Designing a minibinder against a putative cytoplasmic protein from Desulfobacca

Target sequence: MIQKTVEDLAATVLSLDEDGLAKQLKHYKKIMEDFSPTPEWEKAVIAFFLINGVRVKNNLMDAQSRRNNLFQFSQPDPHRQQTRLRVVK

Starting binder: SNNLSDEEAEERRDNRIFMIVLERIMFRLFDELIDLLKDEPDLSNDEVKEIMEKKATESFEKAAREHGKAFTPYQARLAIEKYKAALDVILN

This is the structural model for those sequences.
Amino acid sequence: MIQKTVEDLAATVLSLDEDGLAKQLKHYKKIMEDFSPTPEWEKAVIAFFLINGVRVKNNLMDAQSRRNNLFQFSQPDPHRQQTRLRVVK
Amino acid sequence: SNNLSDEEAEERRDNRIFMIVLERIMFRLFDELIDLLKDEPDLSNDEVKEIMEKKATESFEKAAREHGKAFTPYQARLAIEKYKAALDVILN
């Protein structure tokens, strides 16, 4: 069931720290890149949106003092080129 | 276009376009969410969800009209559903 899948993903993703989120994002992006209208692919799309959304939410809370535009750095830890995120801002 | 058939080569190109379009819209929607929360701090979570779900629906449906082969109406519906699910978690 799609609803149960979302609930399971949410529980997992909300329990992860940034390292865990980054690893899961990489995993699901690989699945998404090979488009297939399968439940596994659909789960990967859900996970992709959820993980990126949680990371955005975490950055909002982290920047609550002064760093509203943290994404404009374009390099959270190991990434030198996160241009898509920076360009949006 | 090594030894891939024309059909296989086209599929890989379409998958690449799909990912670019999906990722672009996704980042734009979350950036707009950040701006909405900053610009309208008095909105309830339900009001924010309604606004962002409408924006997501419009964005993904437009992508399906513009990229129909690489970003189909079926894919747009899936993307909208998954965005709504993620948004619900993010705001609650």

Every structure and outcome here is a computer prediction of the interface, not a laboratory measurement.

1. What does I90Q, in the binder's third helix, do to the starting design? The variant is predicted to bind more weakly. Glutamine puts a polar amide where isoleucine offered a branched hydrocarbon, which could be costly if the position needs to be buried. Neither design settles into a reliable position on the target, however, so the loss cannot be traced to a contact. The starting design remains the reference, the best design so far and the basis for the next mutation.

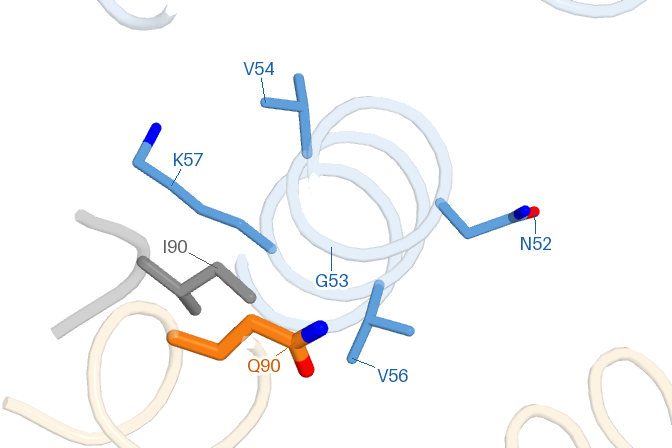
I90Q is shown near target residues N52, G53, V54, V56 and K57, with the old side chain in gray, the new one in orange and the target's residues in blue. In every panel, a dashed line is a polar contact in that particular model; the text goes by what most predictions agree on, which may be fewer bonds.

2. How does the same position respond to I90N? Predicted binding is weaker, and the mutation is dropped. Asparagine is a shorter amide than glutamine, and the binding mode is again uncertain. With both polar replacements falling behind isoleucine, a reasonable inference is that binder position 90 prefers a hydrophobic side chain.

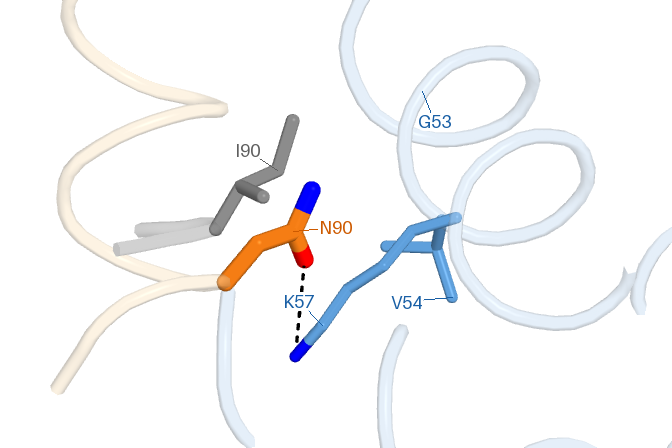
I90N is shown with target residues G53, V54 and K57.

3. What happens with E23S in the first helix? The predicted effect is negative. Serine removes the binder glutamate's charge and most of its reach, leaving a small hydroxyl group close to the backbone. The complex is too uncertain, before and after, to show whether a partner on the target is lost. The reference keeps E23.

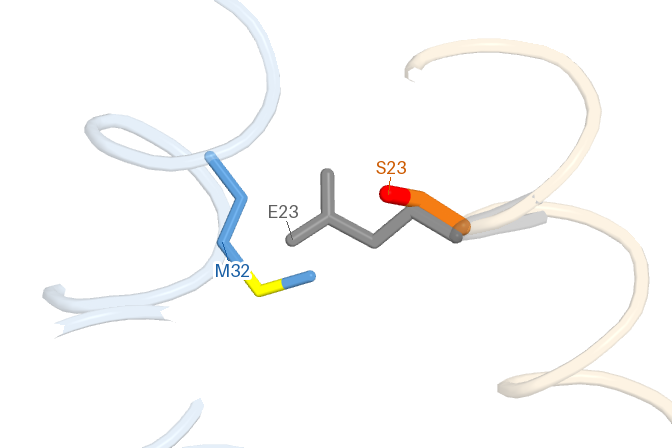
E23S is shown near target M32, with the old binder laid onto the new pose.

4. How does the pair L22A/Y83I fare? It is inferior by the score, so neither mutation is kept. Both reduce side-chain bulk: a leucine in the binder's first helix shrinks to alanine, and a tyrosine in the third gives up its ring and hydroxyl. Less hydrophobic surface could hurt the fold or the interface, but there are no trustworthy contacts to consult, and the two effects cannot be separated.

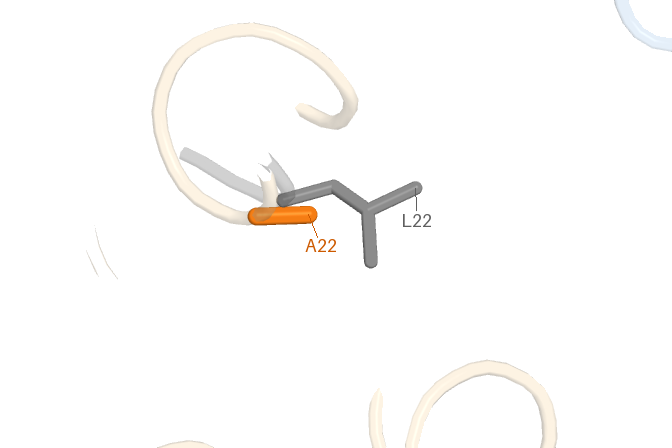
L22A is shown with the old binder laid onto the new pose, and no target residue is close enough to be drawn.

5. What is the effect of D31E, in the first helix? Predicted binding is reduced. The mutation preserves the negative charge and lengthens the side chain by a methylene group, and glutamate generally suits a helix better than aspartate. That general preference brings no benefit here, and the unsettled complex offers no explanation. The binder retains D31.

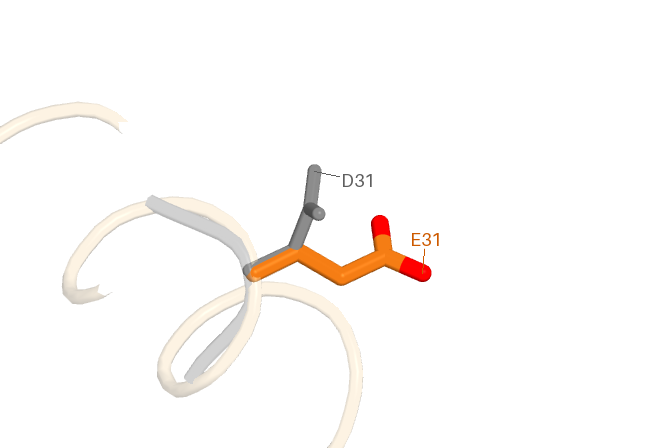
D31E is shown with the old binder laid onto the new pose, with no target residue near enough to appear.

6. What comes of combining F60Y/Q75T? This variant is predicted to bind more weakly than the reference and is set aside. It adds a hydroxyl to an aromatic ring in the binder's second helix, and puts a short, beta-branched threonine in the third. Burying a hydroxyl can be costly, and threonine is a poorer helix former than glutamine. Either could matter, but the models give no dependable contacts for these residues.

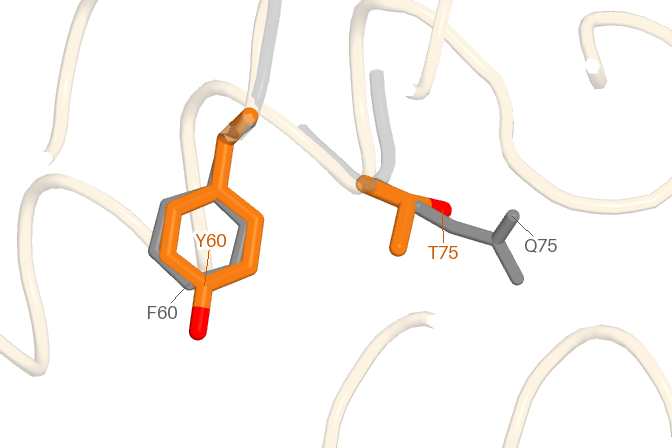
F60Y/Q75T is shown with the old binder laid onto the new pose, and no target residue lies within drawing range.

7. How does L78F compare with the reference? Its predicted binding is weaker. This position in the binder's third helix stays hydrophobic, but phenylalanine's flat, rigid ring needs a differently shaped space from leucine. A poorer fit is possible, although the binder's placement is too doubtful to demonstrate one. The starting design is still the reference.

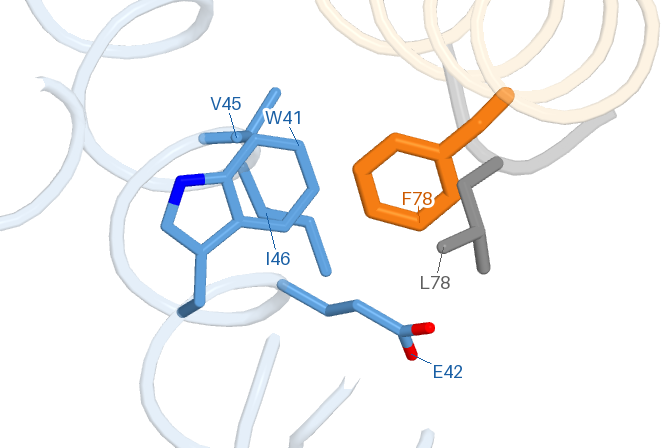
L78F is shown with target residues W41, E42, V45 and I46.

8. What follows from F27M in the first helix? The predicted effect is negative, and the mutation is not carried forward. Methionine trades the aromatic ring for a flexible chain while keeping the position nonpolar. Neither version of the binder docks convincingly, so the contacts leave this result unexplained.

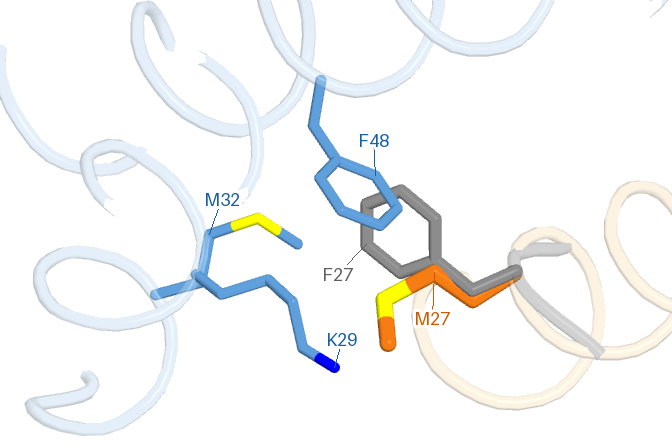
F27M is shown with target residues K29, M32 and F48, with the old binder laid onto the new pose.

9. What does M26A do at the neighboring position? Predicted binding is improved. The binder, previously without a well-defined placement, now has one, with A26 resting against the target's F48 and F49. Alanine favors helices, and its methyl group lets a backbone approach large aromatic rings closely. The likely reading is that methionine is too long for this spot and that shortening it allows the first helix to seat. The M26A variant becomes the reference.

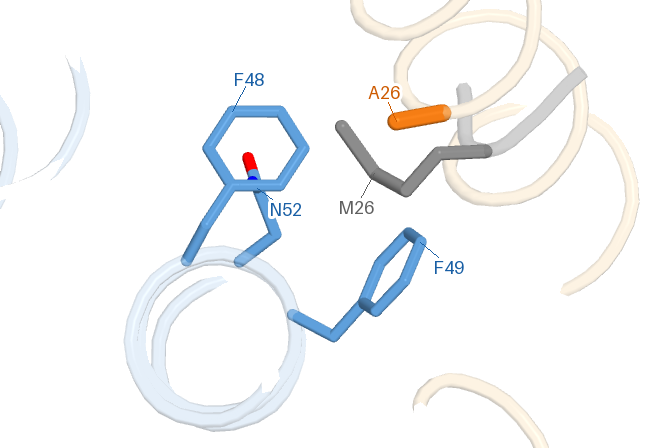
M26A is shown with target residues F48, F49 and N52.

10. With A26 in place, how does F18A/L78F perform? It is predicted to bind much more weakly. In the reference, binder residues F18 and L78 both lie against the target's W41, approaching it from the first and third helices. In the variant, the complex loses its defined arrangement. Alanine removes a ring that can cover tryptophan, while phenylalanine at 78 may crowd the same area. L78F was also unfavorable alone in the starting design, but that does not reveal how much each mutation contributes here. Both are discarded.

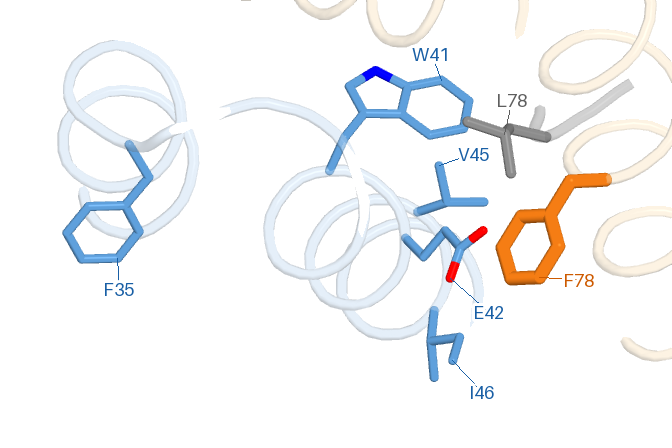
L78F is shown with target residues F35, W41, E42, V45 and I46.

11. Where does E23I leave the design? It is far inferior by the score. The binder's E23 forms a salt bridge with target K29 and also leans on F48, a double role suited to a side chain with a nonpolar stem and a charged tip. Isoleucine supplies hydrocarbon but cannot pair with lysine, and the variant no longer has a reliable binding mode. This suggests that the charge helps hold the first helix in position. The reference is unchanged.

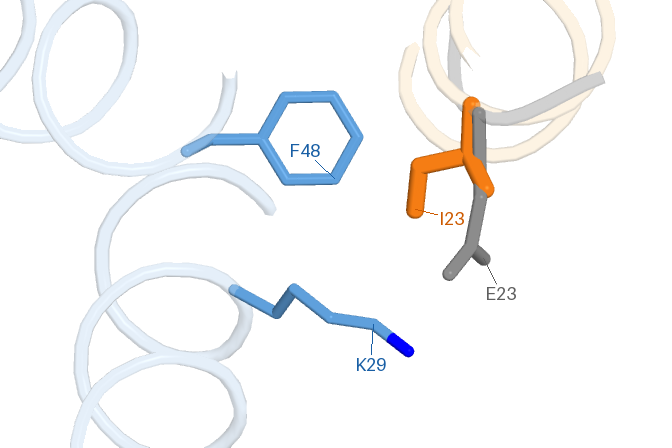
E23I is shown with target residues K29 and F48, with the variant laid onto the earlier design's pose.

12. What is the result of F27D/Q75K? Predicted binding is much stronger. Binder position 27 only grazes target N52, as either phenylalanine or aspartate, and position 75 lies against target F35, as either glutamine or lysine. The new contacts appear elsewhere: binder E23 now packs against K29, and binder L37 meets the target's R66 and L70. Aspartate may suit a marginal site better than a large hydrophobic ring, and lysine's long stem is a reasonable partner for F35. Still, the local contacts do not account for so large a gain, and neither mutation can be credited alone. Both join M26A in the new reference.

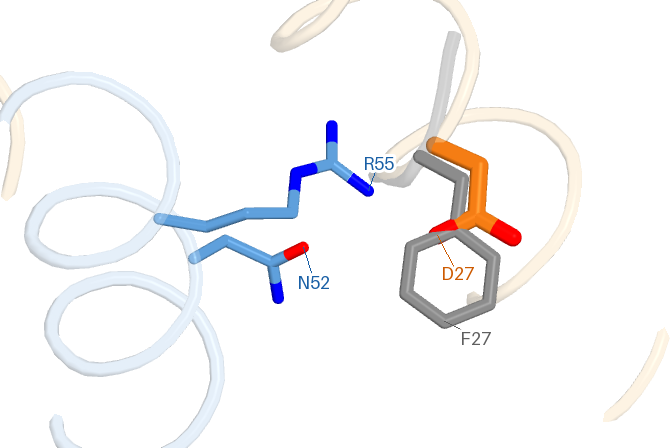
F27D is shown with target residues N52 and R55, with the old binder laid onto the new pose.

13. What does E23S do in this background? Predicted binding is sharply reduced. The reference glutamate touches target K29 and F48 and makes a salt bridge to the lysine, whereas with serine the binder's placement becomes uncertain. Serine has now fared worse in two backgrounds, and isoleucine has fared worse too. One is small and polar and the other hydrophobic, but both lack glutamate's charge and reach, the probable common cause. E23 stays.

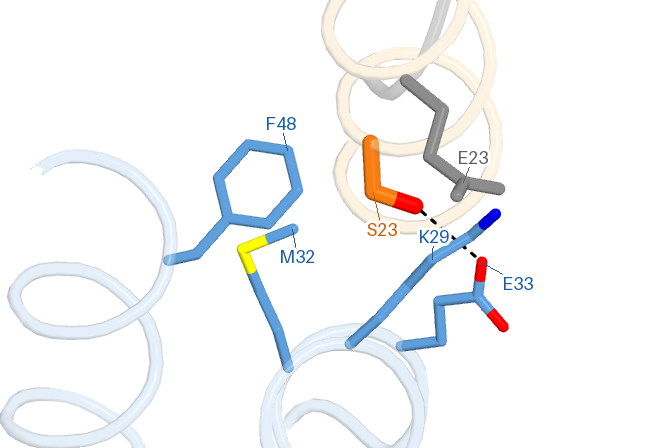
E23S is shown with target residues K29, M32, E33 and F48.

14. How does F30W/V89A change the picture? The predicted effect is strongly negative. Binder F30 covers target F49, N52, G53 and V56, and tryptophan keeps the others but loses F49. In the third helix, V89 packs against the target's V6, L50 and F73, while alanine only brushes V6 and L50. Binder L22 gains a contact with F48, but the packing of E23 on K29 and of L37 on L70 disappears, as does a hydrogen bond from binder N45 to the backbone of target N69. An oversized ring and an undersized aliphatic group could each loosen the fit, and their shares are unknown. Neither is retained.

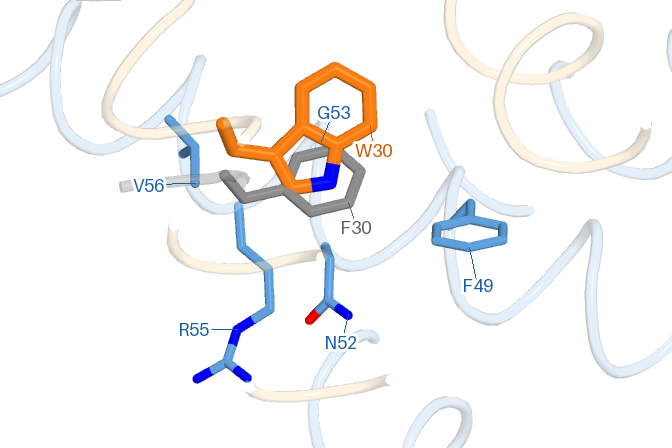
F30W is shown with target residues F49, N52, G53, R55 and V56.

15. What happens when the third helix carries K82G? The variant is predicted to bind more tightly. Binder K82 lies across target E42, V45, I46 and F49 and forms a salt bridge with E42. Glycine gives this up, retaining only a faint touch on I46 and F49, and the binder shifts. Its Y74 now packs against E42 and hydrogen-bonds to it, and its L22 reaches F48. Packing is lost between binder E23 and target K29, binder L33 and target V56, and binder L37 and target R66. Glycine is usually unfavorable in a helix, so the gain may come from clearing a long, charged side chain off a mostly hydrophobic patch, while tyrosine takes over as the partner of E42. This variant becomes the reference.

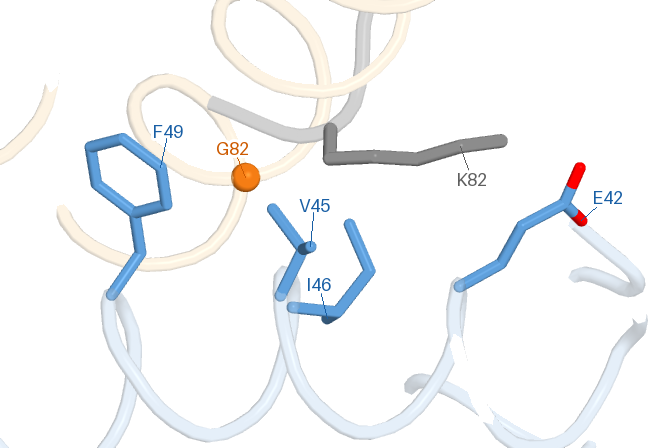
K82G is shown with target residues E42, V45, I46 and F49.

16. What does N15R bring to the first helix? Predicted binding is essentially unchanged. Binder N15 hydrogen-bonds to the backbone of target E33 and sits against E33 and F35. Arginine exchanges these contacts for a salt bridge with D34, in a target loop, and binder M19 loses its packing on K29. The new charge pair appears to do no more than offset what is given up, so the reference keeps N15.

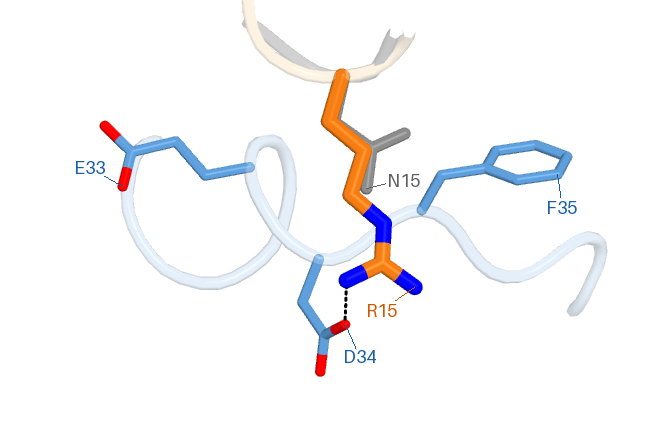
N15R is shown with target residues E33, D34 and F35.

The best design overall carries M26A/F27D/Q75K/K82G. It has a confidently modelled interface and is predicted to bind much more tightly than the starting design.

Final binder: SNNLSDEEAEERRDNRIFMIVLERIADRLFDELIDLLKDEPDLSNDEVKEIMEKKATESFEKAAREHGKAFTPYKARLAIEGYKAALDVILN

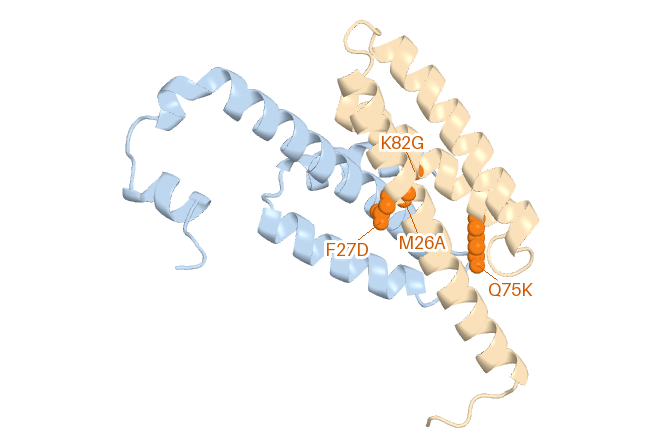
The whole final complex is shown with the target in pale blue, the binder in pale orange and the side chains that differ from the start as orange spheres.

What does this target want from a binder? The predictions favor close hydrophobic packing, mainly from the first and third helices, around the target's W41, F48 and F49. Binder F18 and L78 cover W41, with L78 extending to E42, V45 and I46. L22 and A26 meet F48 and F49, and F30, F60, A79, Y83 and A86 also gather around F49. Farther along, binder I34 contacts V56 and L60, I90 lies on G53 and V56, and V89 touches L14 and makes a backbone hydrogen bond with K57. Small residues are favored where the surfaces appear to need room, with alanine at 26 and glycine at 82.

Around this core, the predictions favor glutamate at binder position 23 for target K29, a design with Y74 hydrogen-bonded to E42, and the pair D27 and K75, supported only in combination. Position 15 accepts asparagine or arginine. They argue against uncharged replacements for E23, polar amides at 90, phenylalanine at 78, and the paired changes that resize 18 and 78 or 30 and 89. A salt bridge has to be judged in its setting: the one from E23 seems important, the one from R15 brings no net gain, and predicted binding improves when K82 and its bridge are removed.